Nanobody design against 2-amino-4-hydroxy-6-hydroxymethyldihydropteridine pyrophosphokinase

Target, from Pseudomonadota: MPASRRCTCACANRRRPSPCCAARLAWKSSAAVNAVAEHPGRLSGDAVPTGPVRAHVGLGGNIGDRKANLETAISRLGETPGITLVARSSFIGTEPWGKTDQEWFLNAAIAVDTTLSARQLLETCLAVETAMGRVREEKWGPRIIDLDILTYGDALIDEEGLQVPHPYIAEREFVLEPLAEIAPDLMIGGKTVRELLNKD

Starting nanobody (both chains numbered sequentially): DVQLQASGGGSVQAGGSLRLSCVASQNISSFDRLGWYRQVPGSQRERVALIAGGNAFYAGSVEGRFTISRDNAKNSIYLQMNNLKPEDSAVYYCRAANEGQYWGQGTQVTVSS

This is the structural model for those sequences.
């Protein structure tokens, strides 16, 4: 489990989805090796949509002026040709684990309509992250902003570097809370965001 | 700067009801998230109920029995707790959040079998 990679999960490395994908068979059967599955929503990450696709992006940051950084990231995404901002959550503060003198994380979720492929949307998120920079140049150093694709329509994508829906949504309250604010009825792995937030 | 005053806890027999209240020192319409949490000694504080984006969300263990509500005119957040069970015994904390988060001091709920 690459514990230090916030954008990846142990499920991705072992190709086993998180508990939020309780229908692991439905996800994995759709991604079955060498099988051309006729499954609604299965999509190549490179497929260019014929019309706008509703996607959701998670945002997080704990460095510098966190509110300004999230606002900048949202603005840059919304200015990208092929991306239209549809909704944004409020920002949610999350205390740093075990340390009281560190800055709190701010997290948010946005809904966009996009004409970009899922891979192009990922590349845009990565470009925004890179343009906004990192505090350290190490592989594990904190970024000023983290942008994660949460969903891309109803697509199931399991490609190197691109897993949609995001494999950790059901395990991350800081994703579920802002997502519930803008899309409580969004289906993820056979459950709505509301249902995922309500589990104990 | 933001103060939350929780009240309404007490002792009740199983099957009974309680209504918790939480009064904020500021206009609660300025908060994006309003909630109730509970904690048993030695355990992590857990979310019981949340209002966000005009929707209410509940922990599975309390769904159908508890109702969170707000009264913006009274700057108050409520938790109506019905059909209480011994496992509902805990200290209950209200929470109001935006970019920061603020907690009430807690109110004890004790449910006797």
């Amino acid at each position: 489990m690459p514990a230090s990679r916030r954008c990846t999960c142990a499920c991705a490395n072992r190709r086993r989805p998180s508990p939020c994908c309780a229908a692991r068979l439905a996800w994995k059967s759709s991604a079955a090796v060498n099988a051309v599955a006729e499954h609604p929503g299965r999509l190549s990450g490179d497929a260019v949509p014929t019309g706008p696709v509703r996607a959701h992006v998670g945002l997080g940051g704990n460095i510098g002026d966190r509110k300004a950084n999230l606002e900048t990231a949202i603005s840059r995404l919304g200015e990208t040709p092929g991306i239209t901002l549809v909704a944004r959550s409020s920002f949610i503060g999350t205390e740093p684990w075990g340390k009281t003198d560190q800055e709190w994380f701010l997290n948010a979720a946005i809904a966009v309509d996009t004409t970009l492929s899922a891979r192009q949307l990922l590349e845009t998120c990565l470009a925004v992250e890179t343009a906004m920079g990192r505090v350290r140049e190490e592989k594990w150093g904190p970024r000023i902003i983290d942008l994660d694709i949460l969903t891309y329509g109803d697509a199931l994508i399991d490609e190197e570097g691109l897993q949609v829906p995001h494999p950790y949504i059901a395990e991350r309250e800081f994703v579920l809370e802002p997502l519930a604010e803008i899309a409580p009825d969004l289906m993820i792995g056979g459950k709505t965001v509301r249902e995922l937030l309500n589990k104990d | 700067d933001v103060q939350l005053q929780a009240s309404g806890g007490g002792s009740v027999q199983a099957g009974g009801s309680l209504r918790l209240s939480c009064v904020a020192s500021q206009n609660i319409s300025s908060f994006d998230r309003l909630g109730w949490y509970r904690q048993v000694p030695g355990s992590q504080r857990e979310r019981v109920a949340l209002i966000a984006g005009g929707n209410a969300f509940y922990a599975g263990s309390v769904e159908g029995r508890f109702t969170i509500s707000r009264d913006n005119a009274k700057n108050s957040i409520y938790l109506q707790m019905n059909n209480l069970k011994p496992e509902d015994s805990a200290v209950y904390y209200c929470r109001a959040a935006n970019e920061g988060q603020y907690w009430g001091q807690g109110t004890q709920v004790t449910v006797s079998s």

All structures and outcomes here are computed predictions, not laboratory measurements.

1. Q: Should the binder changes R33F+L50M+F57I be avoided? A: No, predicted binding rises sharply, and this mutant becomes the working design. In CDR1, Phe33 gives up arginine's salt bridges to the target's Glu177 and Glu181 but lies against both, along with Ser90, Ile92 and Pro178. This acidic patch seems to offer enough nonpolar surface for a ring. In CDR2, Met50 adds contact with target Leu197, while Ile57 touches less than phenylalanine did.

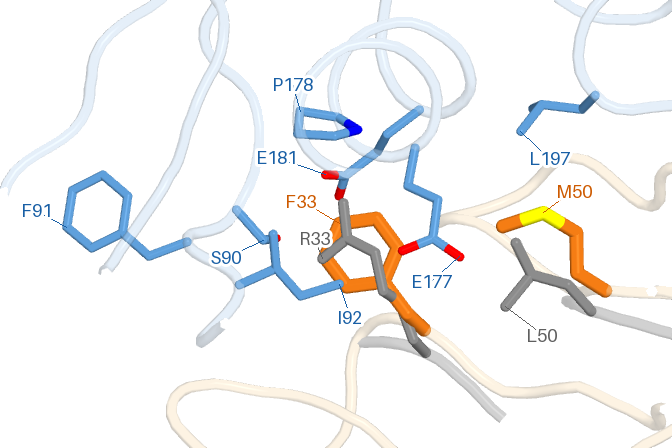
R33F and L50M near target Ile92, Glu177, Glu181 and Leu197, with old side chains gray, new ones orange and target residues blue. The close-ups each come from a single predicted structure, whose polar contacts are dashed; the discussion ignores those that don't recur across predictions.

2. Q: Would you keep the M50L+A56T+G100Y mutant or drop it? A: Keep it as the working design; modelled binding improves. Where glycine only grazed the target's Trp104, Tyr100 in CDR3 rests against it and hydrogen-bonds to Glu103, a plausible source of the gain. Leu50 gives up target Leu197, and Thr56 preserves a backbone hydrogen bond to target Arg194.

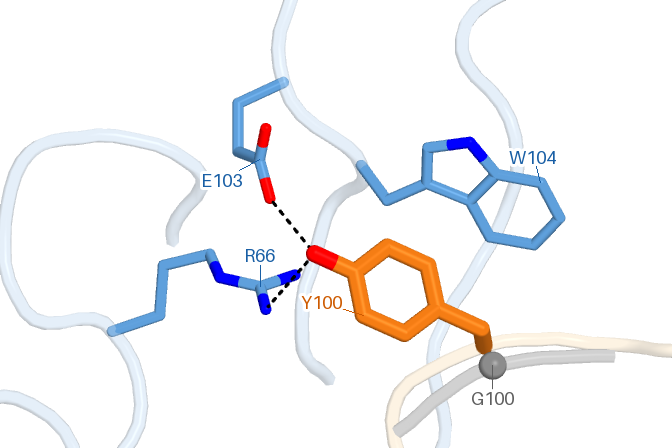
G100Y with target Arg66, Glu103 and Trp104.

3. Q: True or false: A97W+N98F+E99W makes a weaker binder. A: True, it is predicted to be much weaker, with no reliable placement on the target. In the working design, Ala97 touches target Ile92, Asn98 bonds backbone to backbone with Gly93, and Glu99 pairs with Arg66. Three bulky rings may crowd this CDR3 stretch, and its negative charge is gone.

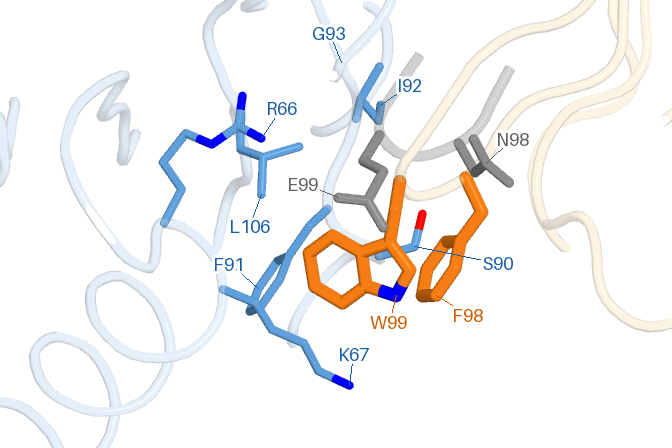
E99W and N98F near target Arg66, Ile92 and Gly93.

4. Q: Before I order F33L+A52L+N98L, does it hurt binding? A: Yes, computed binding suffers badly. Leu33 retains only target Glu177 from the ring's broad footprint, and Leu52 in CDR2 loses alanine's contact with target Ala180. Leu98 keeps the backbone bond to target Gly93. Greasiness alone seems insufficient at position 33.

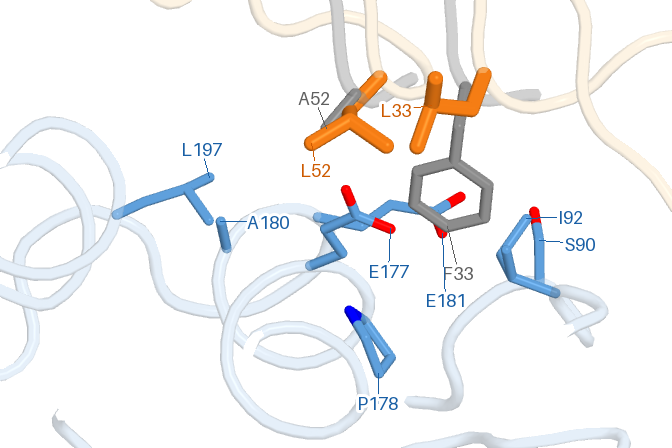
F33L and A52L near target Ile92, Glu177, Ala180 and Glu181.

5. Q: Is D32Y+A59Y+N98I likely to gain or lose affinity? A: It is predicted to lose a great deal, and no dependable complex forms. Asp32 in CDR1 had hydrogen-bonded to target Ser90, while Ala59 in CDR2 only skirted Asn198 and Asp200. Either tyrosine may be too large, or branched Ile98 may disturb CDR3.

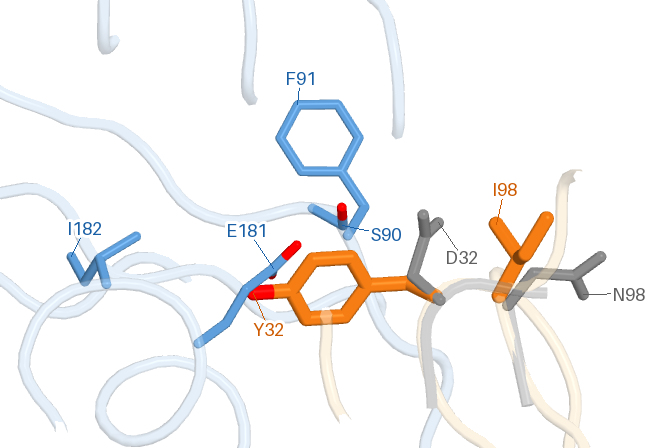
D32Y and N98I laid onto the earlier design's pose, near target Ser90, Phe91 and Glu181.

6. Q: Should F33R+I57F+Y100G be avoided? A: Yes, predicted binding drops steeply when these starting residues return. Arg33 regains salt bridges to target Glu177 and Glu181, and Phe57 spreads over Ala180, Pro184, Arg194 and Leu197. However, target Pro178 loses its contact with position 33, Glu103 and Trp104 lose theirs with position 100, and binder Ala52 leaves the surface. The restored salt bridges apparently cannot compensate.

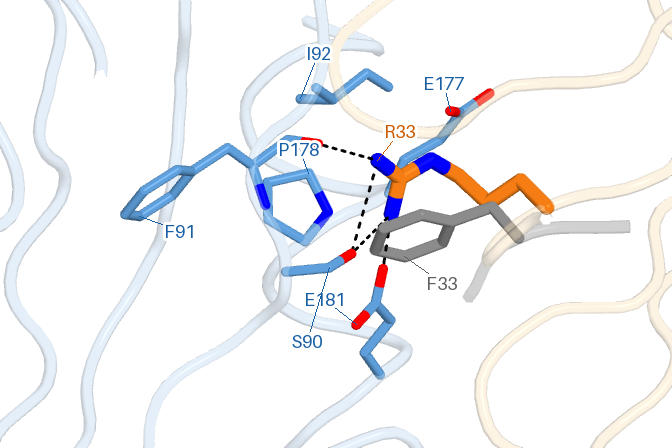
F33R with target Ser90, Ile92, Glu177, Pro178 and Glu181.

7. Q: Would you keep N55Y+Y58T+A59G or drop it? A: Drop it; modelled binding falls far, leaving no convincing pose. In CDR2, Asn55 had hydrogen-bonded to the backbone of target Ala180 and Glu181, a fit tyrosine probably cannot copy. Tyr58 had bonded through its backbone to target Asn198, and Gly59 may loosen that segment.

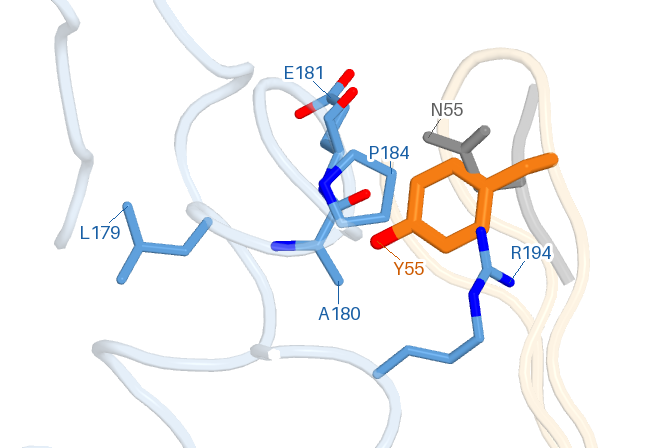
N55Y laid onto the earlier design's pose, near target Ala180, Glu181 and Pro184.

8. Q: True or false: F33K+N98D+Y100F weakens binding. A: True, and the predicted loss is large. Lys33 forms a salt bridge with target Glu181 but misses Pro178. Phe100, lacking the hydroxyl, holds neither target Glu103 nor Trp104, suggesting that a polar tip helps seat this side chain. Asp98 keeps the backbone bond, though neighbouring Glu99 loses target Arg66.

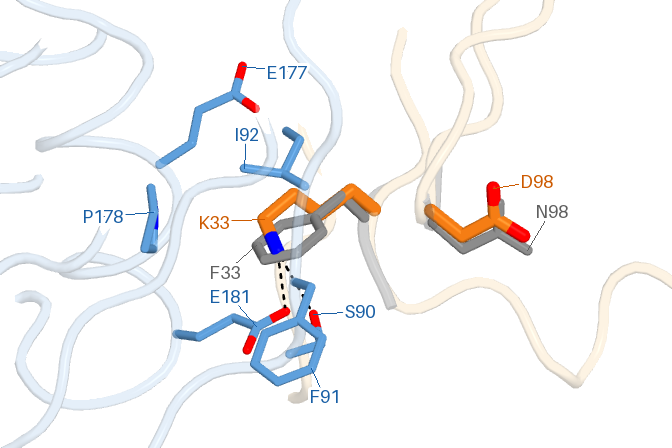
F33K and N98D near target Ser90, Ile92, Glu177 and Glu181.

9. Q: Before G53Y+E99D+Q101V goes on the order sheet, does it harm binding? A: Yes, severely in the prediction, which finds no trustworthy arrangement. Gly53 in CDR2 lies close to target Glu181, perhaps leaving no room for tyrosine. Shorter Asp99 may not reach target Arg66, and Val101 lacks glutamine's amide, which suits the backbone of target Gly93.

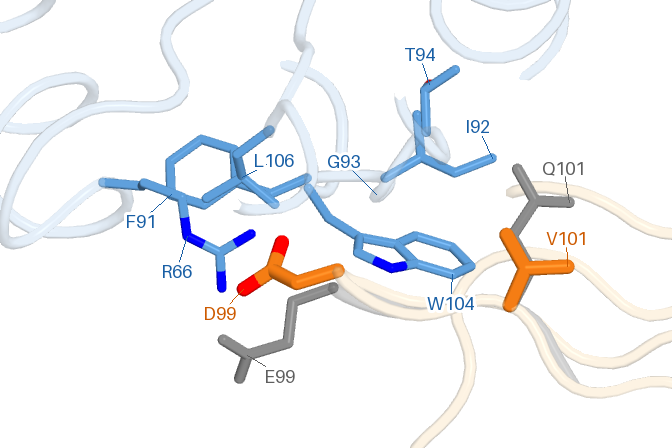
E99D and Q101V laid onto the earlier design's pose, near target Arg66, Gly93 and Trp104.

10. Q: Is F31I+G54E likely to gain or lose affinity? A: It is predicted to gain, and becomes the working design. Neither position 31 in CDR1 nor 54 in CDR2 steadily touches the target, before or after. Elsewhere, Glu99 gains a salt bridge to target Lys67 and Tyr58 loses its bond to target Asn198. The contacts do not clearly explain the improvement.

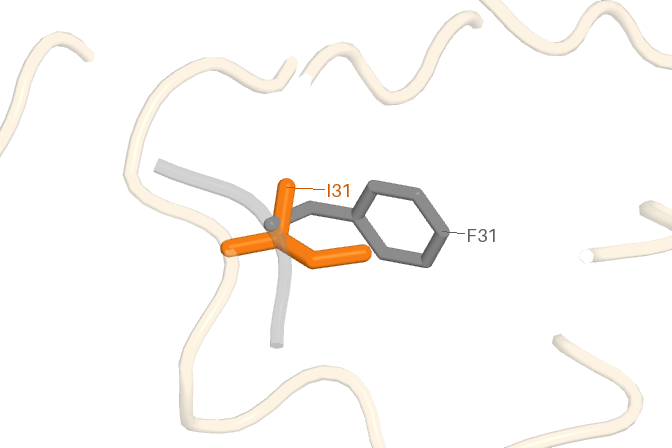
F31I, with no target residue close enough to be drawn.

11. Q: Should F33Y+Y58V+N98Y be avoided? A: Not necessarily; it is neutral in the prediction, so the working design stands. Tyr33 covers the same patch as phenylalanine and adds hydrogen bonds to target Glu181 and the Ser90 backbone. Val58 still just grazes target Asn198, and Tyr98 keeps the backbone bond to Gly93. Preserving a ring at 33 may be what matters.

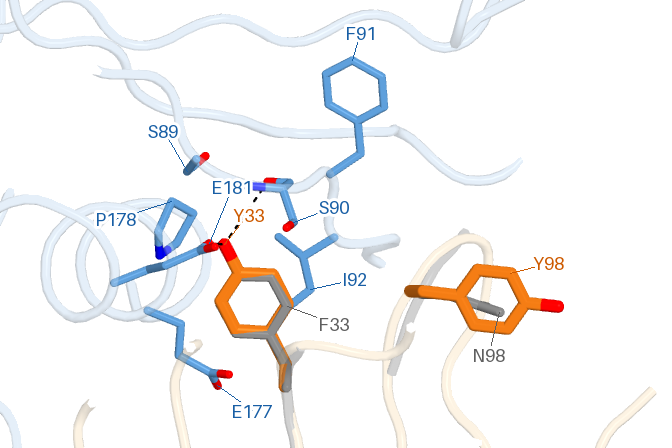
F33Y and N98Y near target Ser90, Ile92, Pro178 and Glu181.

12. Q: Would you keep L50Q+Y100V or drop it? A: Drop it; computed binding is far poorer and the pose becomes uncertain. Gln50 puts a polar group where leucine leaned on target Glu177. Val100 is probably too short for target Trp104, and its side chain cannot hydrogen-bond to Glu103. Either change could be responsible.

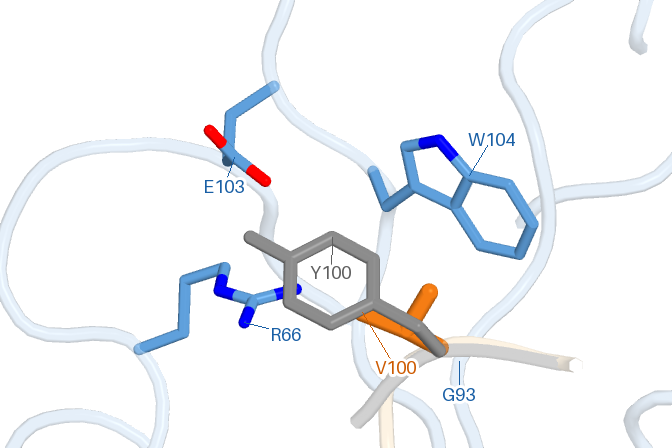
Y100V laid onto the earlier design's pose, near target Glu103 and Trp104.

13. Q: True or false: D32P+E99R makes a weaker binder. A: True, predicted binding weakens. Pro32 still touches target Ser90 but loses the hydrogen bond. Arg99 gives up target Lys67 and Leu106 and sits near Arg66, where like charges probably repel. Binder Tyr100 also loses its bond to target Glu103 and its contact with Trp104.

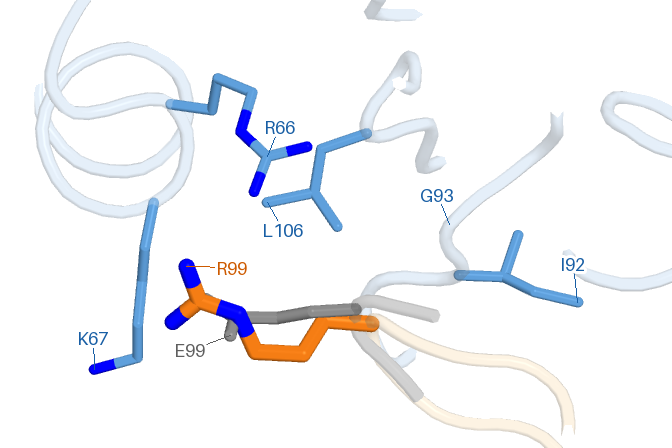
E99R with target Arg66, Lys67 and Leu106.

14. Q: Before I order T56V+A59I+Y100R, does it hurt binding? A: No, modelled binding is essentially unchanged, and the working design stays. Val56 keeps the backbone bond to target Arg194, and Ile59 now touches Asp200. Arg100 loses target Glu103 but still lies against Trp104, so a long, polar-tipped side chain may substitute for tyrosine.

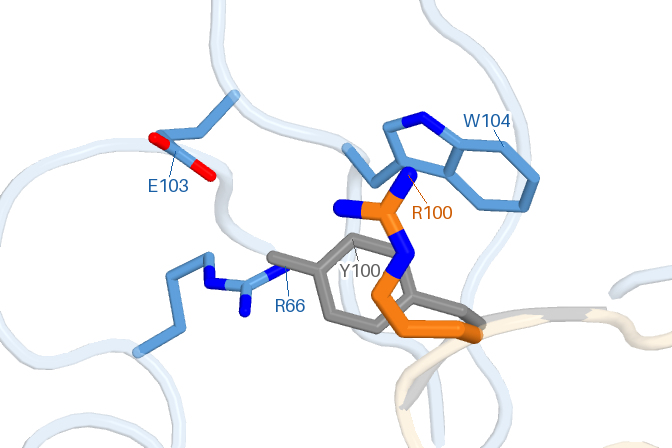
Y100R with target Arg66, Glu103 and Trp104.

15. Q: Is F33S+Y100G+Q101E likely to gain or lose affinity? A: It is expected to lose heavily. Ser33 trades the ring's packing for a hydrogen bond to target Glu177, and Gly100 only brushes Trp104. Glu101 stays on target Trp104 but loses the bond to Gly93. Stripping both aromatic side chains probably leaves too little surface covered.

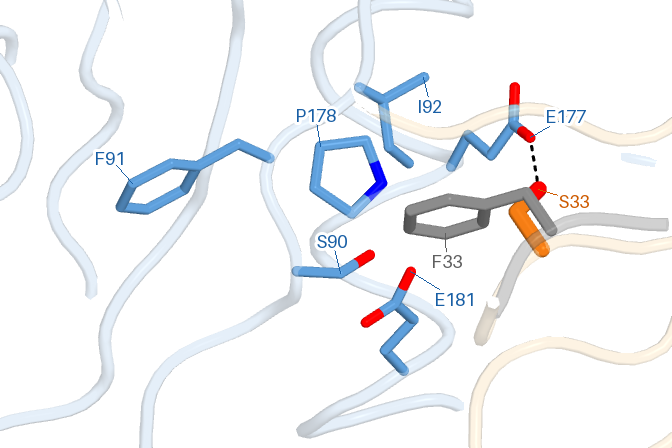
F33S with target Ser90, Ile92, Glu177 and Glu181.

The best design is mutant 10, which carries F31I+R33F+G54E+A56T+F57I+G100Y. It has a confidently modelled interface and is predicted to bind far better than the start.

Final sequence: DVQLQASGGGSVQAGGSLRLSCVASQNISSIDFLGWYRQVPGSQRERVALIAGENTIYAGSVEGRFTISRDNAKNSIYLQMNNLKPEDSAVYYCRAANEYQYWGQGTQVTVSS

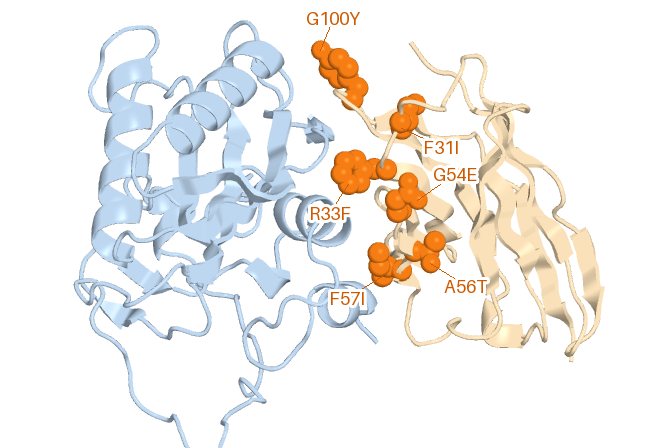
The final complex, target pale blue and binder pale orange, with side chains that differ from the start as orange spheres.

No change was tested alone, so individual roles are inferred. The predictions favor phenylalanine or tyrosine at binder position 33, covering the target's strand residue Ile92 and helical Glu177, Pro178 and Glu181. At binder position 100 they favor tyrosine against the target's Trp104 loop, with arginine apparently tolerated.

Around these, the favored designs keep binder Glu99 facing target Arg66 and Lys67, and binder Arg47 and Arg95 facing target Glu173 and Glu177. They also retain hydrogen-bonding Asp32, Asn55 and Gln101, nonpolar residues at 50 and 57, and small ones at 52, 53 and 97. Binder positions 56 and 98 bond through the backbone and accept some variation.

The predictions argue against non-aromatic residues at 33, glycine, valine or phenylalanine at 100, positive charge at 99, and several bulky changes together in CDR3.